The surface this binder covers on the NadR/Ttd14 AAA domain-containing protein includes a helix and the tryptophan-bearing loop that follows it, a glycine-rich loop, and a separate helical stretch rich in charged side chains.

Target sequence: MNRFFILSGCSGGGKSTLLAELARRGFATVEEPGRRIVIEETRNGGTALPWIDMQAFARRAIAMALEDRRVTPKEGLVFFDRGLIDAASALHHISGDRFVNTLRDTHRYNSLVFLTPPWPEIYQSDDERKHGFDAAVEEYERLVRDYEGLGYDIVVLPKSAVAERADLILTRIG

Starting design, a 68-residue minibinder with three helices: MTEQERINMLKDELFEAFKKFTKMYYRKQGLPQRKITYKDLNWLLSYDFNSDLPKFIELFKEEVKKDQ

Modelled complex:
């Protein structure tokens, strides 16, 4: 069994809280590359930020996701808050880079991919927030297509309490 | 105050801090100013009002304060 599990999905869908719950239950977890990169770049005066140079950001995220896989513990399940495919999908979307296509045969995660769906109930309905939500839904739909196109089996998590989501994941994994 | 109202207040505070930060940062990097929208925050909007939103609010405010 491949012991590397991806948590991905729509921005604003509760993914970070779910990762924290799995960590509280004693599982190894890996924080999203994007958050780590934003903190590092912001503090160090860098420009590899999603709102400045999304291509550089995505390339950094790919490099970080590859390193994350290399340095994780050798035993036990590991839950990744997004991963290599999420970063490669973003890079492909912006630049047409075909690295994502190589991931059909390399750097595989477990075939079960858990996605947090769009959660409109937590967005305000003004024009600015609506535009942000629409963009998040478009990204989510692209990720679903990319994961499925790479041979993964998508499990969409319910819009429910974090403990219930974690239970579902662990039950499904067996 | 409901939990959703609390989240929305944090998102609004984050967005205001982010706009001030990006205005300063674009100037420092010699980049043209541009309109900042909630789309630019999509990478953060996966949070459900946990410590991460206040963390990034503080990060952006601190970086603006350092420039002054």
């Amino acid at each position: 069994m491949n012991r590397f599990f991806i948590l991905s999905g729509c921005s604003g869908g509760g993914k970070s809280t779910l990762l924290a719950e799995l960590a509280r239950r004693g599982f190894a977890t890996v924080e999203e590359p994007g958050r780590r990169i934003v903190i590092e770049e912001t503090r160090n005066g860098g420009t590899a930020l999603p709102w400045i140079d999304m291509q550089a950001f995505a390339r950094r995220a790919i490099a970080m996701a590859l390193e994350d896989r290399r340095v994780t513990p050798k035993e036990g399940l590991v839950f990744f808050d997004r991963g290599l495919i999420d970063a490669a999908s973003a890079l492909h979307h912006i630049s047409g880079d075909r690295f994502v296509n190589t991931l059909r045969d390399t750097h595989r995660y477990n075939s079960l991919v858990f996605l947090t769906p769009p959660w409109p109930e937590i967005y305000q309905s003004d024009d600015e927030r609506k535009h942000g939500f629409d963009a998040a839904v478009e990204e989510y739909e692209r990720l679903v297509r990319d994961y499925e196109g790479l041979g993964y089996d998508i499990v969409v998590l319910p819009k429910s309490a974090v403990a219930e989501r974690a239970d579902l994941i662990l039950t499904r994994i067996g | 105050m409901t939990e959703q109202e609390r989240i929305n207040m944090l998102k609004d505070e984050l967005f205001e801090a982010f706009k001030k930060f990006t205005k300063m940062y674009y100037r420092k990097q010699g980049l043209p100013q541009r309109k900042i929208t909630y789309k630019d925050l999509n990478w953060l909007l996966s949070y459900d009002f946990n410590s991460d939103l206040p963390k990034f609010i503080e990060l952006f405010k601190e970086e603006v304060k350092k420039d002054q």

At the outset, binder F18, T22, W43 and F60 gather around target W51, with binder Y25, Y26 and L31 beside target I52. The binder's third helix lies along target R35, I39, T42 and R43, and binder D12 forms a salt bridge with target R129.

Every structure and every effect on binding described here comes from computation, not experiment. Each step mutates the template, meaning the best design so far, and is compared with it.

Step 1 is D40M. The variant's affinity is estimated to be far lower than the template's. Binder D40, in the second helix, only grazes target W51, and the methionine variant cannot be placed on the target with confidence. The contacts therefore do not explain the loss, and D40 stays.

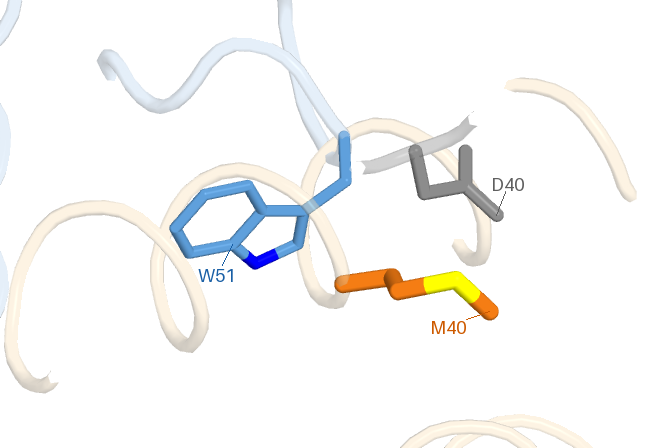
D40M beside target W51, with the variant laid onto the template's pose; the old side chain is gray, the new one orange and the target's residues blue. Each close-up shows one of several predicted models, with close polar atoms joined by dashes; the description keeps to bonds found in a majority of the models.

Step 2 is F49D. Predicted binding improves. In the loop after the binder's second helix, F49 has no consistent partner, whereas D49 rests against target S16 and hydrogen-bonds to the backbone of target T17. Glycine-rich loops of this kind often cradle anions with their backbone amides, which may be why a small carboxylate suits the site. F49D enters the template.

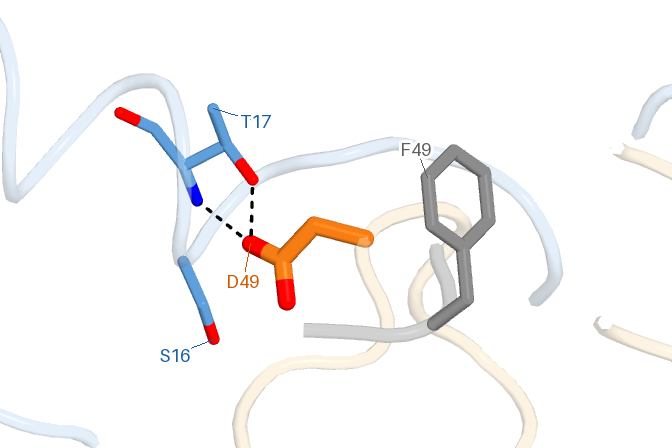
F49D with target S16 and T17, the old binder laid onto the new pose.

Step 3 is N42F. The computed affinity trails the template's by a wide margin. Binder N42, in the second helix, brushes target G132 and A135, while the phenyl ring presses against target A135, A136 and E139. Elsewhere, binder Y26 and D40 lose their packing against target W51. A bulky nonpolar group beside a glutamate may be a poor fit that also unsettles the tryptophan site. N42 is retained.

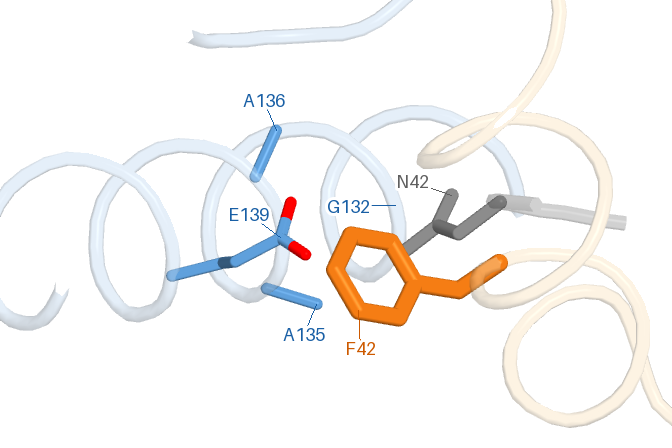
N42F with target G132, A135, A136 and E139.

Step 4 is F18M. The substitution reduces predicted affinity. Both side chains reach target W51 from the first helix, but with methionine, binder Y25 loses its hydrogen bonds to the backbone of target E41 and G46. Binder F21 and T22 gain contact with target W51, apparently without making up the difference. The template keeps F18.

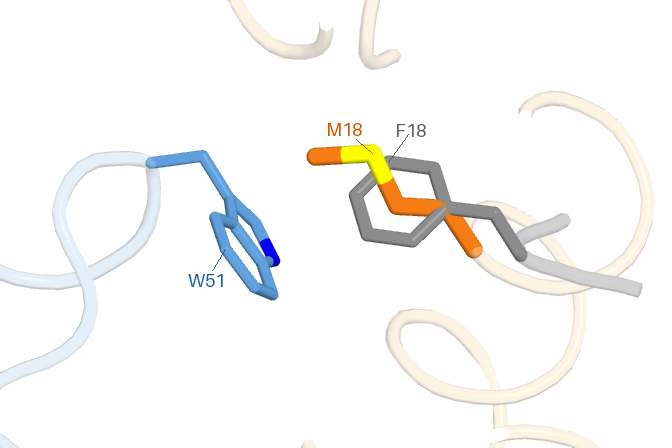
F18M beside target W51.

Step 5 is Y26V/Y47Q/L59N. This variant's affinity is estimated to be far below the template's. In the first helix, binder Y26 lies against target W51 and I52 and bonds to the W51 backbone; valine only skims I52. In the second, Y47Q trades a hydrogen bond to target E32, and packing on E32 and R35, for a hydrogen bond to target R35. In the third, L59 covers target I39, T42 and R43, a patch asparagine hardly reaches. The pose shifts. Lost nonpolar coverage is a plausible cause, though no single mutation can be blamed, and none is kept.

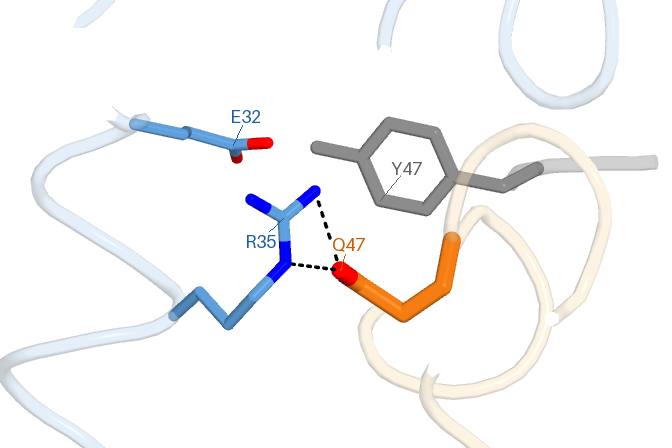
Y47Q with target E32 and R35, the old binder laid onto the new pose.

Step 6 is L31W. Modelled binding is essentially unaffected. From the loop after the binder's first helix, leucine and tryptophan both lean on target I52, so the larger ring seems to add little that leucine does not already supply. L31 stays.

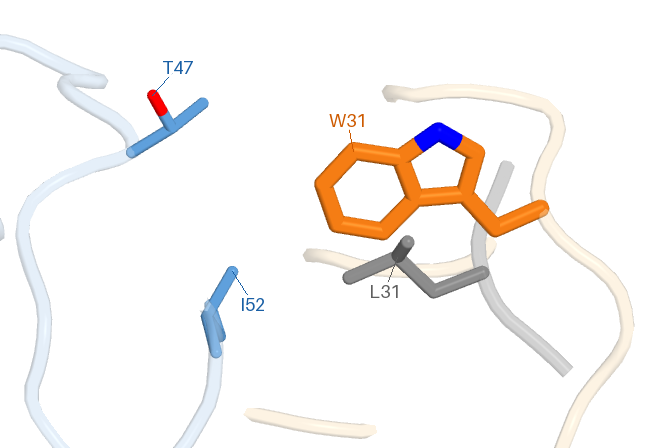
L31W with target T47 and I52.

Step 7 is W43A. Its predicted affinity exceeds the template's. Binder W43, in the second helix, contacts target V38, P50 and W51, and alanine still reaches P50 and W51. The pose shifts: binder L44 takes over target V38, F21 meets target W51, and T22 hydrogen-bonds to that tryptophan, although Y25 gives up some contacts. Removing the bulky indole probably lets neighbouring side chains settle more comfortably around target W51. W43A is carried forward.

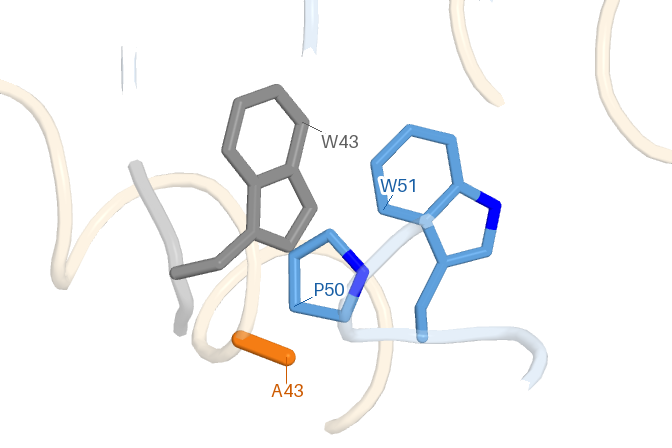
W43A with target P50 and W51, the old binder laid onto the new pose.

Step 8 is K11V/D48H/F60T. Together the substitutions sharply reduce computed affinity. Binder K11 in the first helix and D48 in the loop have only glancing contacts, while V11 meets target R129 and H48 meets target R35. In the third helix, F60 lies against target T42 and W51, but threonine finds no steady partner. Binder L44 and L59 also lose target V38 and I39, respectively. The loss of hydrophobic packing may outweigh the gains, though the mutations are not tested separately. The template is unchanged.

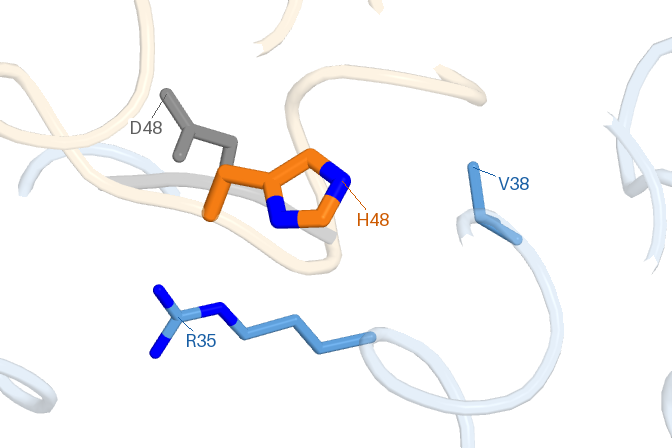
D48H with target R35 and V38.

Step 9 is K55F. Affinity is estimated to be close to the template's. Binder K55, in the third helix, makes no lasting contact, whereas F55 settles on target I39, as does its neighbour F56. The added packing brings no evident benefit, perhaps because binder L59 already covers that isoleucine. K55 stays.

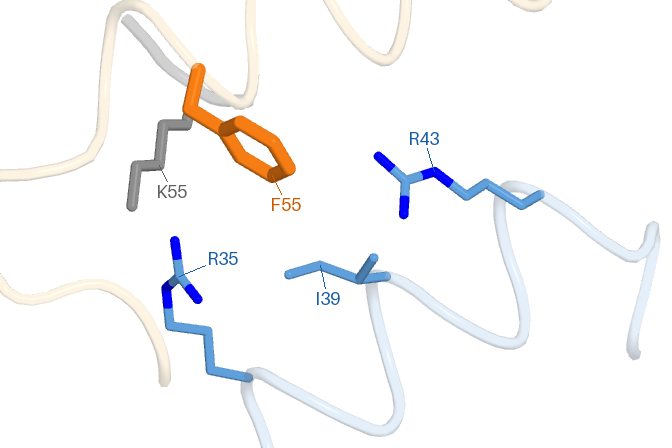
K55F with target R35, I39 and R43.

Step 10 is N8K. Predicted binding hardly changes. Binder N8, in the first helix, sits against target R129. Lysine instead contacts target Q124 and brings its positive charge near that arginine, so the new contact and the repulsion may roughly cancel. The mutation is not adopted.

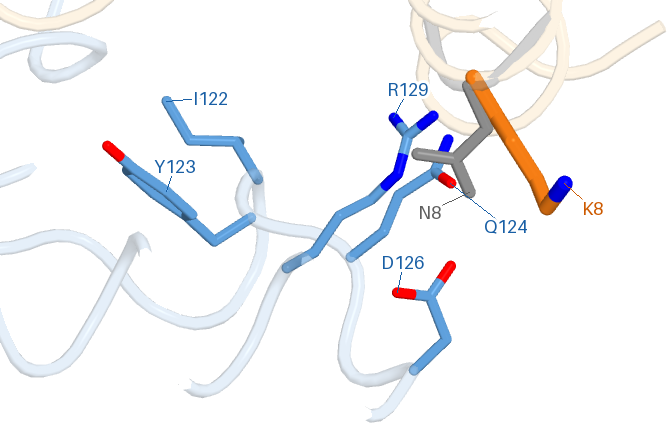
N8K with target I122, Y123, Q124, D126 and R129.

Step 11 is Q4K/N50D/S51K. The modelled affinity trails the template's. Near the binder's N-terminus, Q4K moves the contact from target I122 to E121. At the start of the third helix, N50D loses a faint touch on target G12 and I122, and S51K loses a hydrogen bond to target S16. The pose shifts, and binder F21, T22 and A43 lose interactions with target W51. Either site could account for the decline, and the three mutations are dropped.

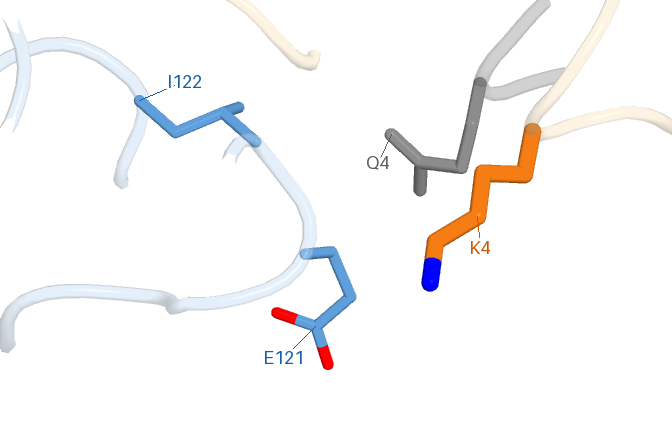
Q4K with target E121 and I122.

Step 12 is Q4L/K11Y/F21L. These substitutions greatly reduce predicted affinity. All lie in the binder's first helix. L4 leaves target I122 and scarcely reaches E121, while Y11 takes up I122. Binder F21 spans target T42 and W51, but leucine holds only T42, and binder F60 loses the tryptophan too. Thinner coverage of target W51 is a possible explanation, though it cannot be assigned to one mutation. The template stands.

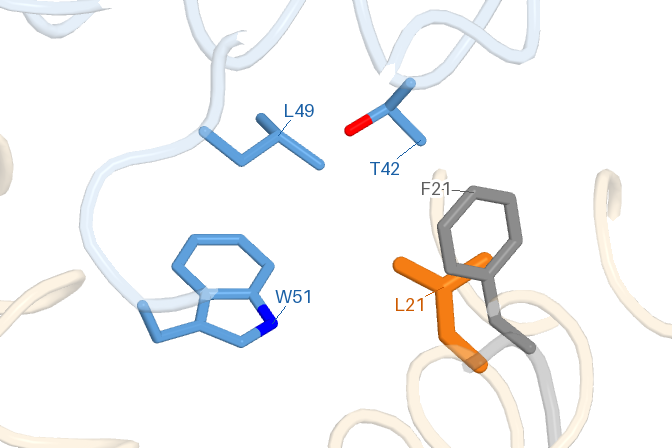
F21L with target T42, L49 and W51.

Step 13 is F21Y/D48I/F60M. The variant's affinity is estimated to be higher than the template's. Binder Y21 keeps the ring against target T42 and W51 and adds a hydrogen bond to the T42 backbone. Binder D48 only grazes target S11 and G12, whereas I48 lies against target R35, whose long aliphatic stem can accept a nonpolar neighbour. Binder M60 gives up target T42 but holds W51. Elsewhere, binder F56 gains target R35, and D49 loses some contact with the glycine-rich loop. Any of the mutations may contribute, and all three enter the template.

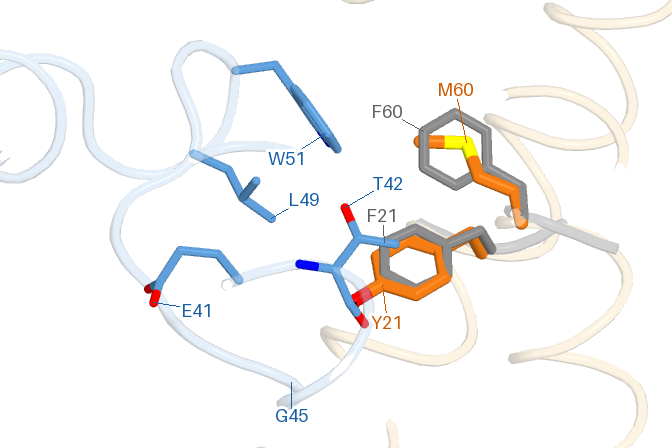
F21Y and F60M with target E41, T42, G45, L49 and W51.

Step 14 is F18I. Computed binding stays about level. Isoleucine keeps the contact with target W51, and binder D40 now meets that residue as well. An aromatic ring thus seems unnecessary at binder position 18. Methionine's poorer showing could reflect its flexibility, although it was tried on a different template. F18 remains.

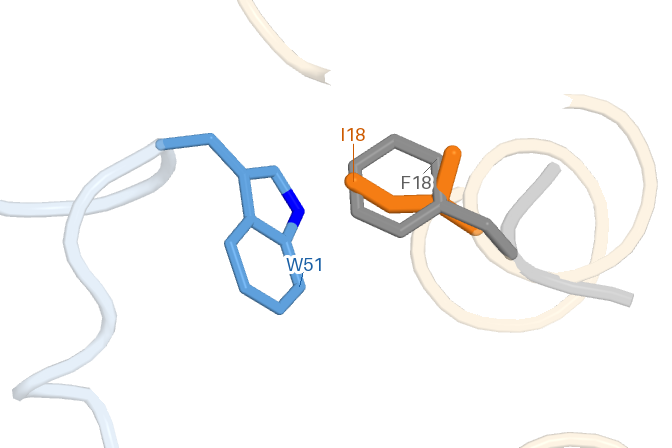
F18I beside target W51.

Step 15 is Y25W. The predicted affinity roughly equals the template's. Binder Y25, in the first helix, rests on target T47 and I52. Tryptophan keeps both and adds hydrogen bonds to the backbone of target G45 and G46, while binder Y38 loses its packing on target R129. The new bonds may do little more than replace bonds to water. Y25 is retained.

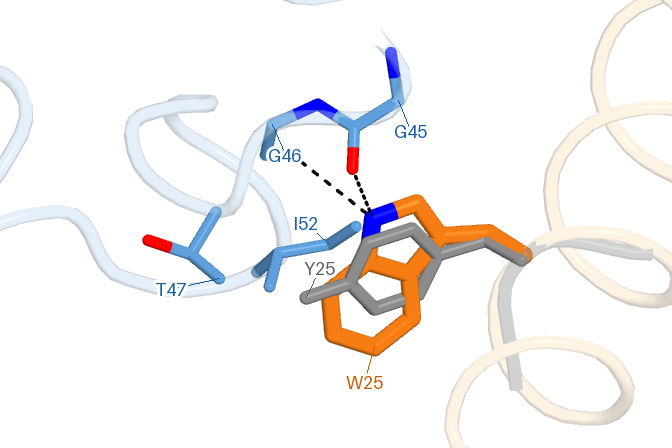
Y25W with target G45, G46, T47 and I52.

Step 16 is I48L. The substitution is about neutral for modelled affinity. This binder loop residue exchanges side-chain contact with target R35 for a backbone-to-backbone hydrogen bond with target G12, and the backbone of binder Y47 bonds to the arginine. The loop appears to have comparable ways of sitting on the target. I48 stays.

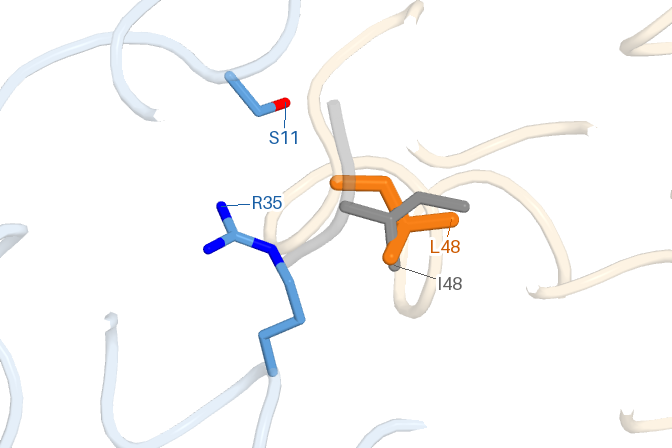
I48L with target S11 and R35.

Step 17 is K11Q. Affinity is estimated to be near the template's. Binder K11 lightly touches target I122 and R129, whereas neutral glutamine hydrogen-bonds to the arginine. Binder Y38 switches from packing against that same arginine to hydrogen bonding with it. This looks like an even exchange, and K11 is kept.

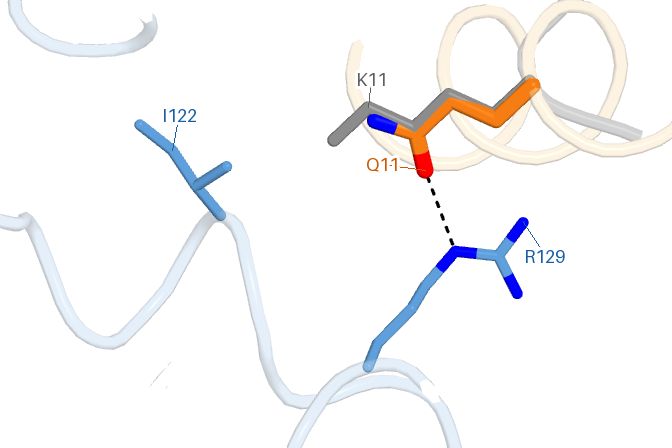
K11Q with target I122 and R129.

The best design overall is the template from step 13. It carries F21Y/W43A/D48I/F49D/F60M, has a confidently modelled interface, and is predicted to bind far better than the starting design.

Final sequence: MTEQERINMLKDELFEAFKKYTKMYYRKQGLPQRKITYKDLNALLSYIDNSDLPKFIELMKEEVKKDQ

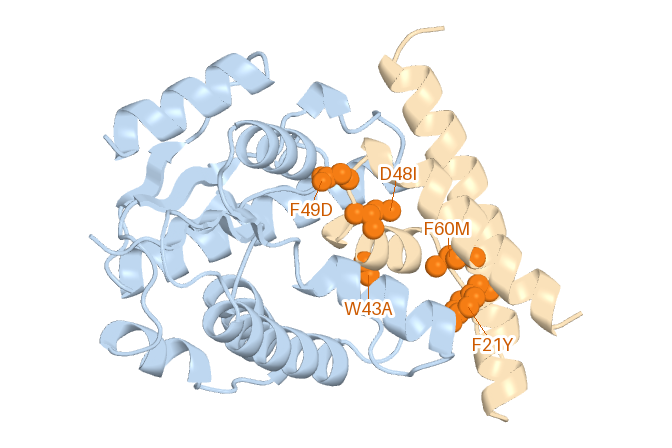
The final complex, with the target pale blue, the binder pale orange and the side chains that differ from the start shown as orange spheres.

The predictions favor a binder that surrounds target W51 without crowding it. That means phenylalanine or isoleucine at binder position 18, a small residue such as alanine at 43, and support from L44 and from the hydrogen bonds of T22 and R34. Evidence from combined mutations also points to an aromatic ring at 21 and a sizeable hydrophobic side chain at 60. Along the target helix from R35 to R43, the best model uses nonpolar side chains at binder positions 48, 56 and 59, with binder D52 pairing with target R35. At the glycine-rich loop, aspartate is favored over phenylalanine at binder position 49, even with target D81 nearby, while binder D12 supplies the countercharge for target R129.

The predictions disfavor methionine at binder positions 18 and 40, phenylalanine at 42, and the combinations that trim Y26, Y47 and L59, put leucine at 21 or threonine at 60, or add charges at 4, 50 and 51. Larger rings at 25, 31 and 55, and polar swaps at 8 and 11, bring no clear predicted gain, so an added contact is not enough reason to keep a mutation.